The target was the carboxysome shell protein CsoS1B.

Target sequence: MATTHGIALGMIETRGLVPAIEAADAMTKAAEVRLVGRSFVGGGYVTVMVRGETGAVNAAVRAGADACERVGDGLVAAHIIARVHSEVEIILPETPEDSDSAWCIANLNS

Starting minibinder: DLLKEFREVMKEAKKVAKKYRQARTLVFLAMKKYEKERGKGFSLRRLINVLRKIIEIFRNNAELVYQKPNQ

Predicted starting complex, target first:
């Protein structure tokens, strides 16, 4: 019951931060989803993550991908996981701030 | 042993992460969580289990909406 209000995960990866902001904005406007994180893995790629009901996440991801594709060919990938397993839940960010610490200090190759 | 098991699962996780960009993101988050919370109840066994679940998701169950072709 309580888990049905946010069991889906939507992810959009972009080339650059500006398309990620566009995707996040479009996702949250298109459906009742909440933004839970951004991840900067390296190379200028950003992944935006939202949670919500399966249908809402589906609509949000499709709207967000469409929106950020128009921004400098920024869309790289988009995935939907309809039902996040409890073991995977534990590694996901709870808020956007939770996901950023590694990129703040990882700046050297060696 | 446990370290051998971890090396094997990481090899598979890297294969999936090469194929599916967002599998790479989840593997990164799993590693970050382990580094931050080892010794606080997030064991290497638990990391292995999470990585296996990520592999399963992207091999069998994730709905790919879009991905640019890789080089």

All structures and binding effects described here were computed rather than measured.

The first variant carried p.Gln22Leu in the binder's second helix, where Gln22 had hydrogen-bonded to target Met11, Ala77 and His79. Computed binding went up, and this became the parent sequence. Leu22 gave up those bonds but still lay against the same residues and Ala78, and added target Thr47. This largely nonpolar patch probably suited a hydrocarbon better than an amide.

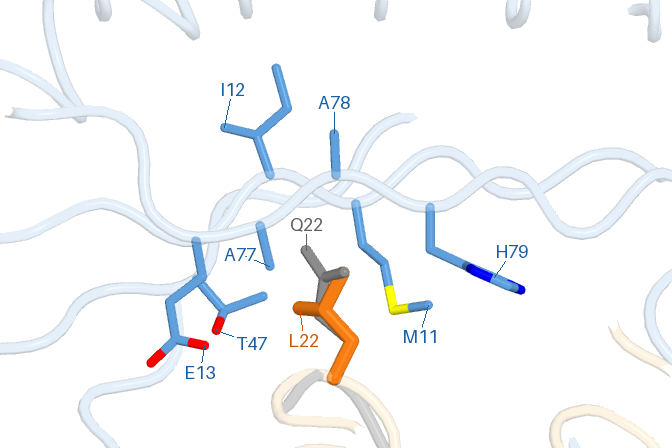
Binder p.Gln22Leu near target Met11, Ala77 and His79, with the old side chain gray, the new one orange and target residues blue. Dashes in these pictures mark polar contacts in a single prediction; the text counts only contacts that most of the models share.

Next, p.Arg21Glu was paired with p.Val50Leu. Arg21, in the second helix, had formed a salt bridge with target Glu13, while Val50, in the third, touched target Glu87, Ile90 and Ile91. The predicted effect was strongly negative. No reliable bound structure emerged, but placing an acid opposite Glu13 plausibly turned attraction into repulsion.

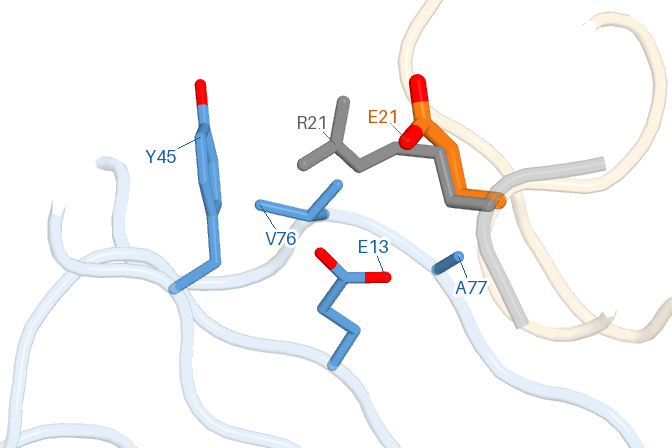
Binder p.Arg21Glu near target Glu13 and Val76.

The combination of p.Leu29Lys, p.Ala30Gln and p.Ile54Val altered helical residues that had met target Met49, met Ile91, and grazed Val88 and Ile91, respectively. It was predicted to bind much more weakly. The binder could not be placed convincingly, perhaps because long polar side chains now faced a greasy surface.

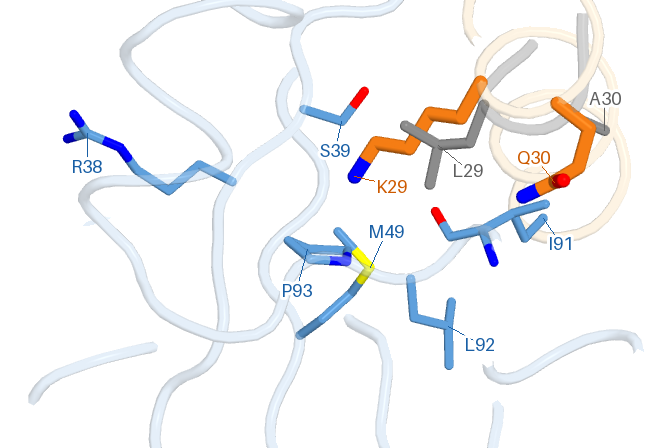
Binder p.Leu29Lys and p.Ala30Gln, overlaid on the parent's pose, near target Met49 and Ile91.

In the binder's strand, p.Glu63Gln and p.Leu64Ile replaced residues that lacked stable target contacts in the parent sequence. The pair was computed to be favorable and was kept. Gln63 made a backbone hydrogen bond with target Ile80, and Ile64 rested on target His79. Isoleucine's preference for strands may have steadied the pairing, although neither substitution was tested alone.

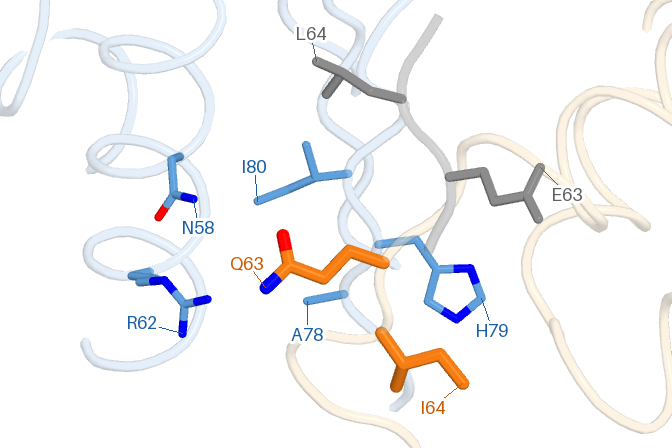
Binder p.Glu63Gln and p.Leu64Ile near target His79 and Ile80, with the old binder overlaid on the new pose.

Another variant combined p.Lys11Arg, p.Lys36Arg and p.Tyr66Phe. Neither helical lysine had a lasting target contact, while strand residue Tyr66 touched target Leu75 and Val76 and paired with the Ala78 backbone. Computed binding was essentially unchanged, so the parent sequence stayed. Phe66 preserved those contacts, suggesting that the hydroxyl contributed little.

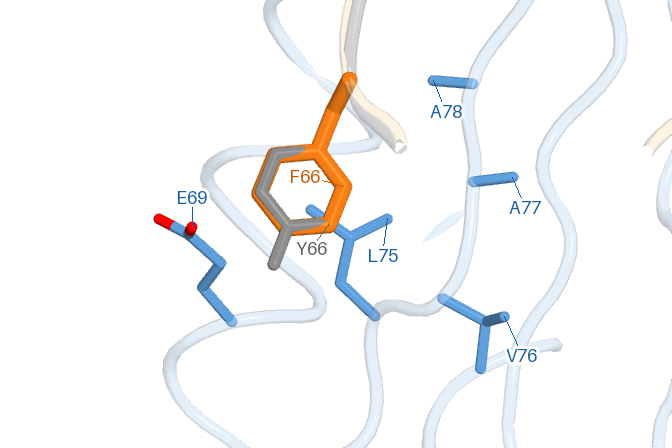
Binder p.Tyr66Phe near target Leu75, Val76 and Ala78.

The single substitution p.Ala62Gly removed a methyl group from a strand residue that had only brushed target Ile80 and Ile81. Computed binding went down sharply. Gly62 held no stable contact, but so small a loss hardly explained the result. Glycine's flexibility may have made the strand costlier to order.

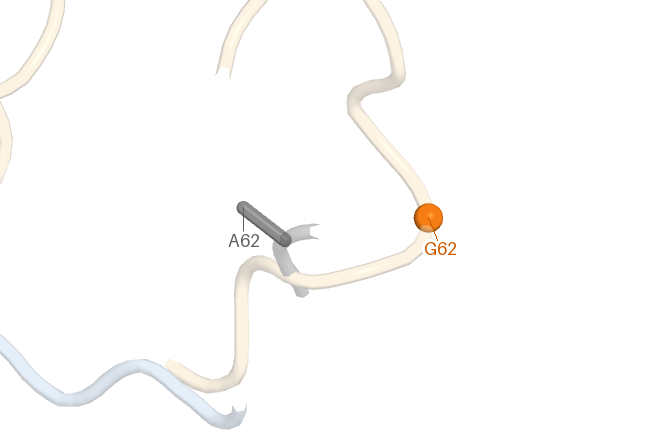
Binder p.Ala62Gly, with the old binder overlaid on the new pose.

Then came p.Leu22Tyr with p.Phe58His. Leu22 had nestled among target Met11, Glu13, Thr47, Ala77, Ala78 and His79, and Phe58, in the third helix, leaned on target Ile81. The predicted effect was negative. Tyr22 retained only Met11 and His79, and His58 had no steady partner. The tyrosine ring may have fitted poorly where leucine had sat.

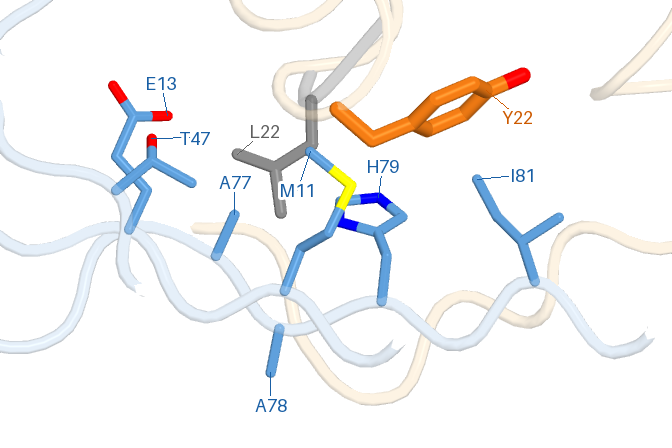
Binder p.Leu22Tyr near target Met11 and His79.

The same leucine was changed by p.Leu22Trp, alongside p.Gln63Ala at the residue paired with target Ile80. This variant was computed to be highly unfavorable. It yielded no trustworthy complex, possibly because tryptophan was too bulky for the site, though Ala63 could have contributed.

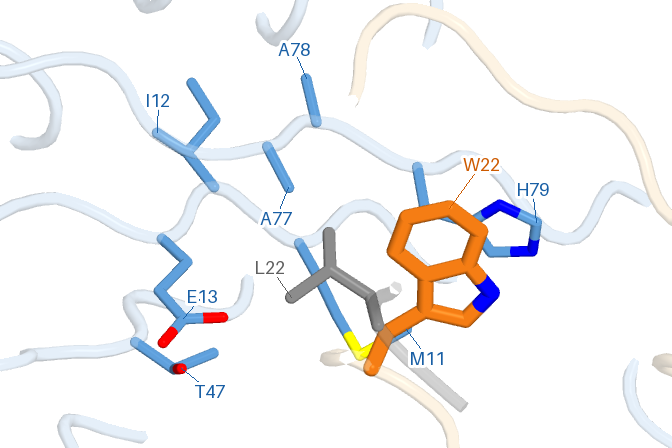
Binder p.Leu22Trp near target Met11, Thr47 and His79.

On its own, p.Phe58Asn replaced the binder ring that lay against target Ile81. The variant was predicted to bind more tightly and became the parent sequence. The new asparagine only skimmed Ile81, but binder Asn61 gained a hydrogen bond to the target Arg83 backbone. The benefit may have been indirect, with a smaller residue letting the end of the helix settle.

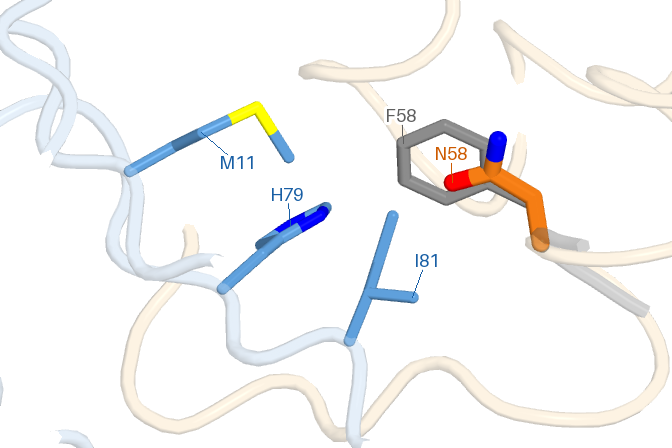
Binder p.Phe58Asn near target Met11, His79 and Ile81.

With p.Ala30Ser and p.Val50Thr, hydroxyls entered where Ala30 had grazed target Ile91 and Val50 had touched target Glu87 and Ile91. Computed binding went down. Those contacts survived, and Thr50 even hydrogen-bonded to the Glu87 backbone, but that probably did not repay the cost of stripping water from polar groups beside Ile91.

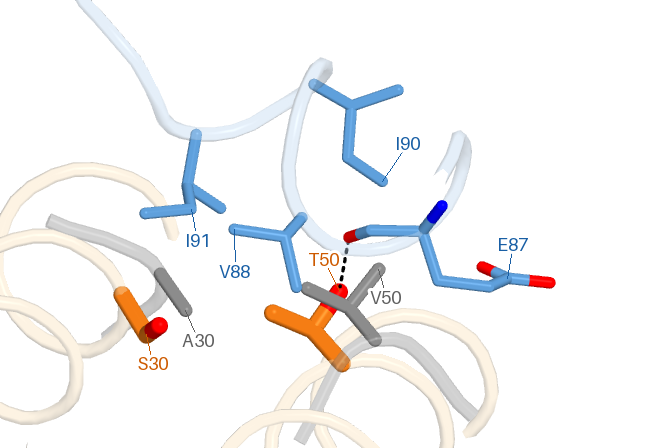
Binder p.Val50Thr and p.Ala30Ser near target Glu87 and Ile91.

The strand then received p.Ala62Gly, p.Gln63Glu and p.Val65Ile. Ala62 and Gln63 had sat by target Ile80, and Val65 against target Val61, Arg62, Ala78 and Ile80. The predicted effect was large and negative. The backbone hydrogen bonds persisted, but Ile65 lost Val61. Since Gly62 had already been very unfavorable alone, the other substitutions could not be judged.

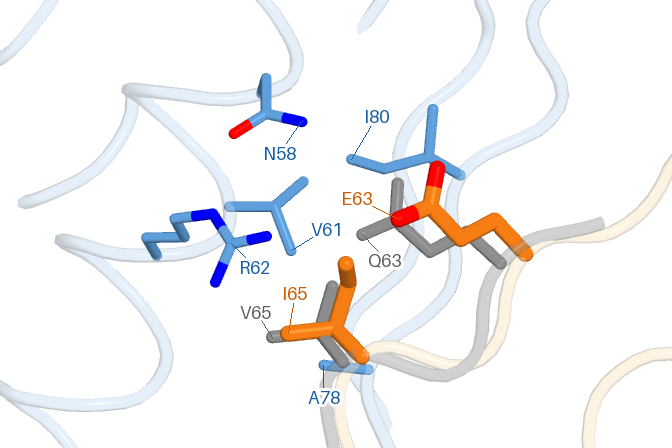
Binder p.Val65Ile and p.Gln63Glu near target Val61, Arg62 and Ile80.

A further variant joined p.Leu26Phe and p.Ile64Glu to p.Val65Ile. Leu26, in the second helix, had touched target Met11, Ile64 target His79, and Val65 the patch around target Val61. It was predicted to bind far more weakly. Phe26 additionally reached target Leu9, Ile81, Val88 and Leu92, Glu64 stayed on His79, and Ile65 lost target Arg62. The contacts offered no clear explanation, though crowding or a less stable strand was possible.

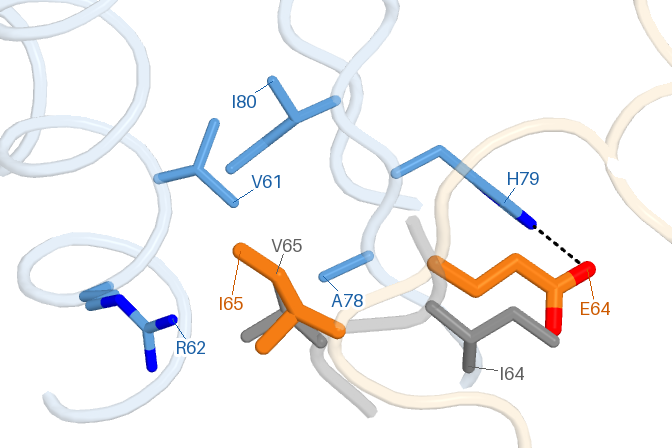
Binder p.Val65Ile and p.Ile64Glu near target Val61, Arg62 and His79.

In the binder's loops, p.Tyr20Ile and p.Lys68Arg changed residues that had rested on target His79 and Val76, respectively. Computed binding dropped steeply. Arg68 added hydrogen bonds to the backbone of target Asp73 and Leu75, whereas Ile20 scarcely reached His79. Losing the aromatic contact may have outweighed the new bonds, and binder Leu22 also slipped off several partners.

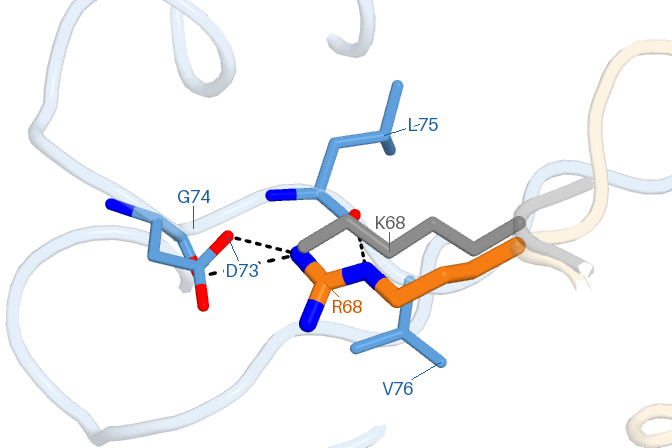
Binder p.Lys68Arg near target Asp73, Leu75 and Val76.

Next were p.Arg45Lys, p.Ile57Asp and p.Lys68Glu. In the third helix, Arg45 had no regular partner and Ile57 touched target Ile81 and Val88, while Lys68 paired with target Val76. The predicted effect was positive, and all three entered the parent sequence. Lys45 stayed out of contact. Asp57 met target Ile81, Val84 and His85, hydrogen-bonding to the His85 backbone, and Glu68 added a salt bridge with target Arg15. Either new polar interaction could have driven the gain.

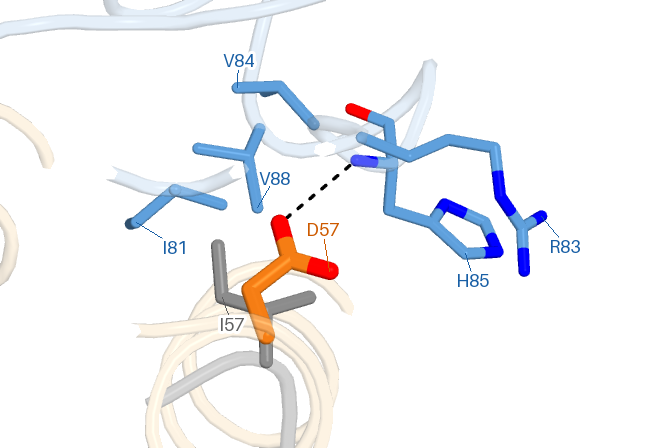
Binder p.Ile57Asp near target Ile81, Val84 and His85.

The set p.Leu22Asn, p.Val65Ile and p.Glu68Lys altered the leucine by target Met11, the valine by target Val61 and the acid bridging to target Arg15. It was computed to be strongly unfavorable. Asn22 hydrogen-bonded to target His79 but lost Glu13, Ala77 and Ala78, Ile65 kept valine's contacts, and Lys68 forfeited the salt bridge. Poorer packing and the charge reversal probably both mattered.

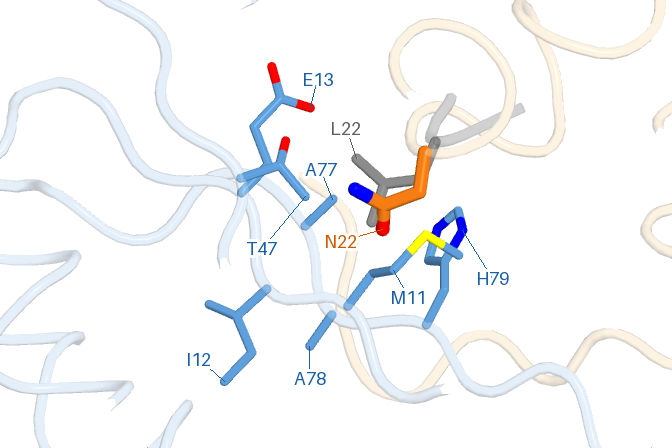
Binder p.Leu22Asn near target Met11, Ala77 and His79.

The pair p.Ala30Ile and p.Asp57Leu replaced the alanine that brushed target Ile91 and the aspartate bonded to target His85. This variant was predicted to bind more weakly. Ile30 sat against Ile91 and Leu57 against target Ile81 and Val88, but the His85 bond disappeared, as did a salt bridge from binder Arg46 to target Glu87. The added nonpolar contact apparently failed to compensate.

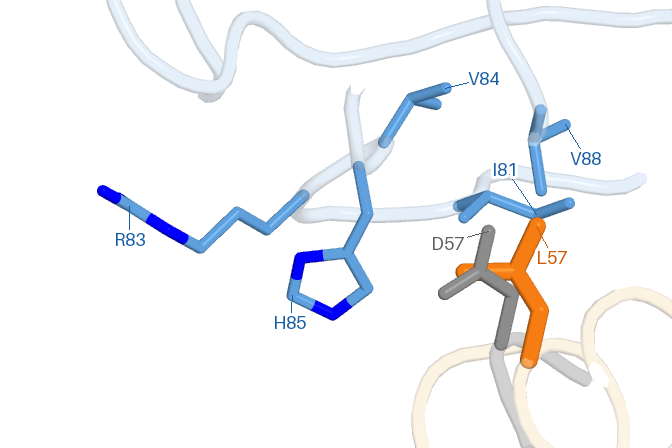
Binder p.Asp57Leu near target Ile81, His85 and Val88.

The best design carried p.Gln22Leu, p.Arg45Lys, p.Ile57Asp, p.Phe58Asn, p.Glu63Gln, p.Leu64Ile and p.Lys68Glu. Its interface was modelled with confidence, and it was predicted to bind much more tightly than the starting minibinder.

Final sequence: DLLKEFREVMKEAKKVAKKYRLARTLVFLAMKKYEKERGKGFSLKRLINVLRKIIEDNRNNAQIVYQEPNQ

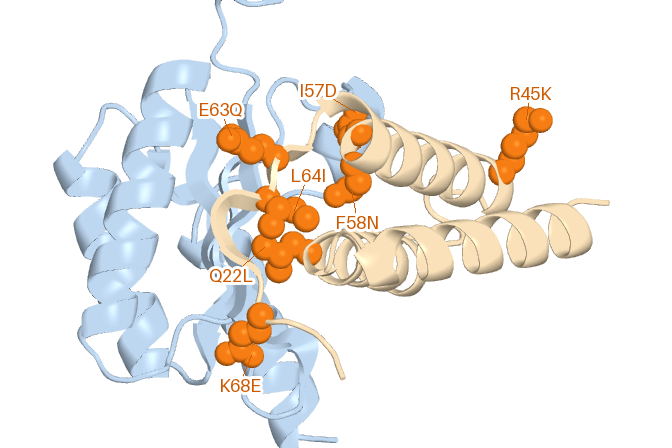
The final complex, with the target pale blue, the binder pale orange and the substituted side chains as orange spheres.

Overall, the predictions favored a binder that laid helices over the target's nonpolar surface and paired a strand with the backbone of target Val76, Ala78 and Ile80. Binder position 22 did best with leucine against target Met11, Ala77 and His79. The preferred strand had Ala62, Gln63, Ile64 and Val65, with either tyrosine or phenylalanine at 66. The better designs also kept binder Tyr20 on target His79, and nonpolar Leu29, Ala30 and Val50 near target Met49 and Ile91.

Around that core, the predictions favored polar residues with specific partners: binder Arg21 with target Glu13, binder Glu68 with target Arg15, and binder Asp57 with the target His85 backbone. Asparagine was also preferred to phenylalanine at binder position 58. The clearest thing to avoid was glycine at binder position 62. Aromatics or asparagine at 22, charge reversal at 21 or 68 against those partners, and polar residues at 29, 30 and 50 also accompanied weaker predicted binding, although each was seen only alongside other substitutions.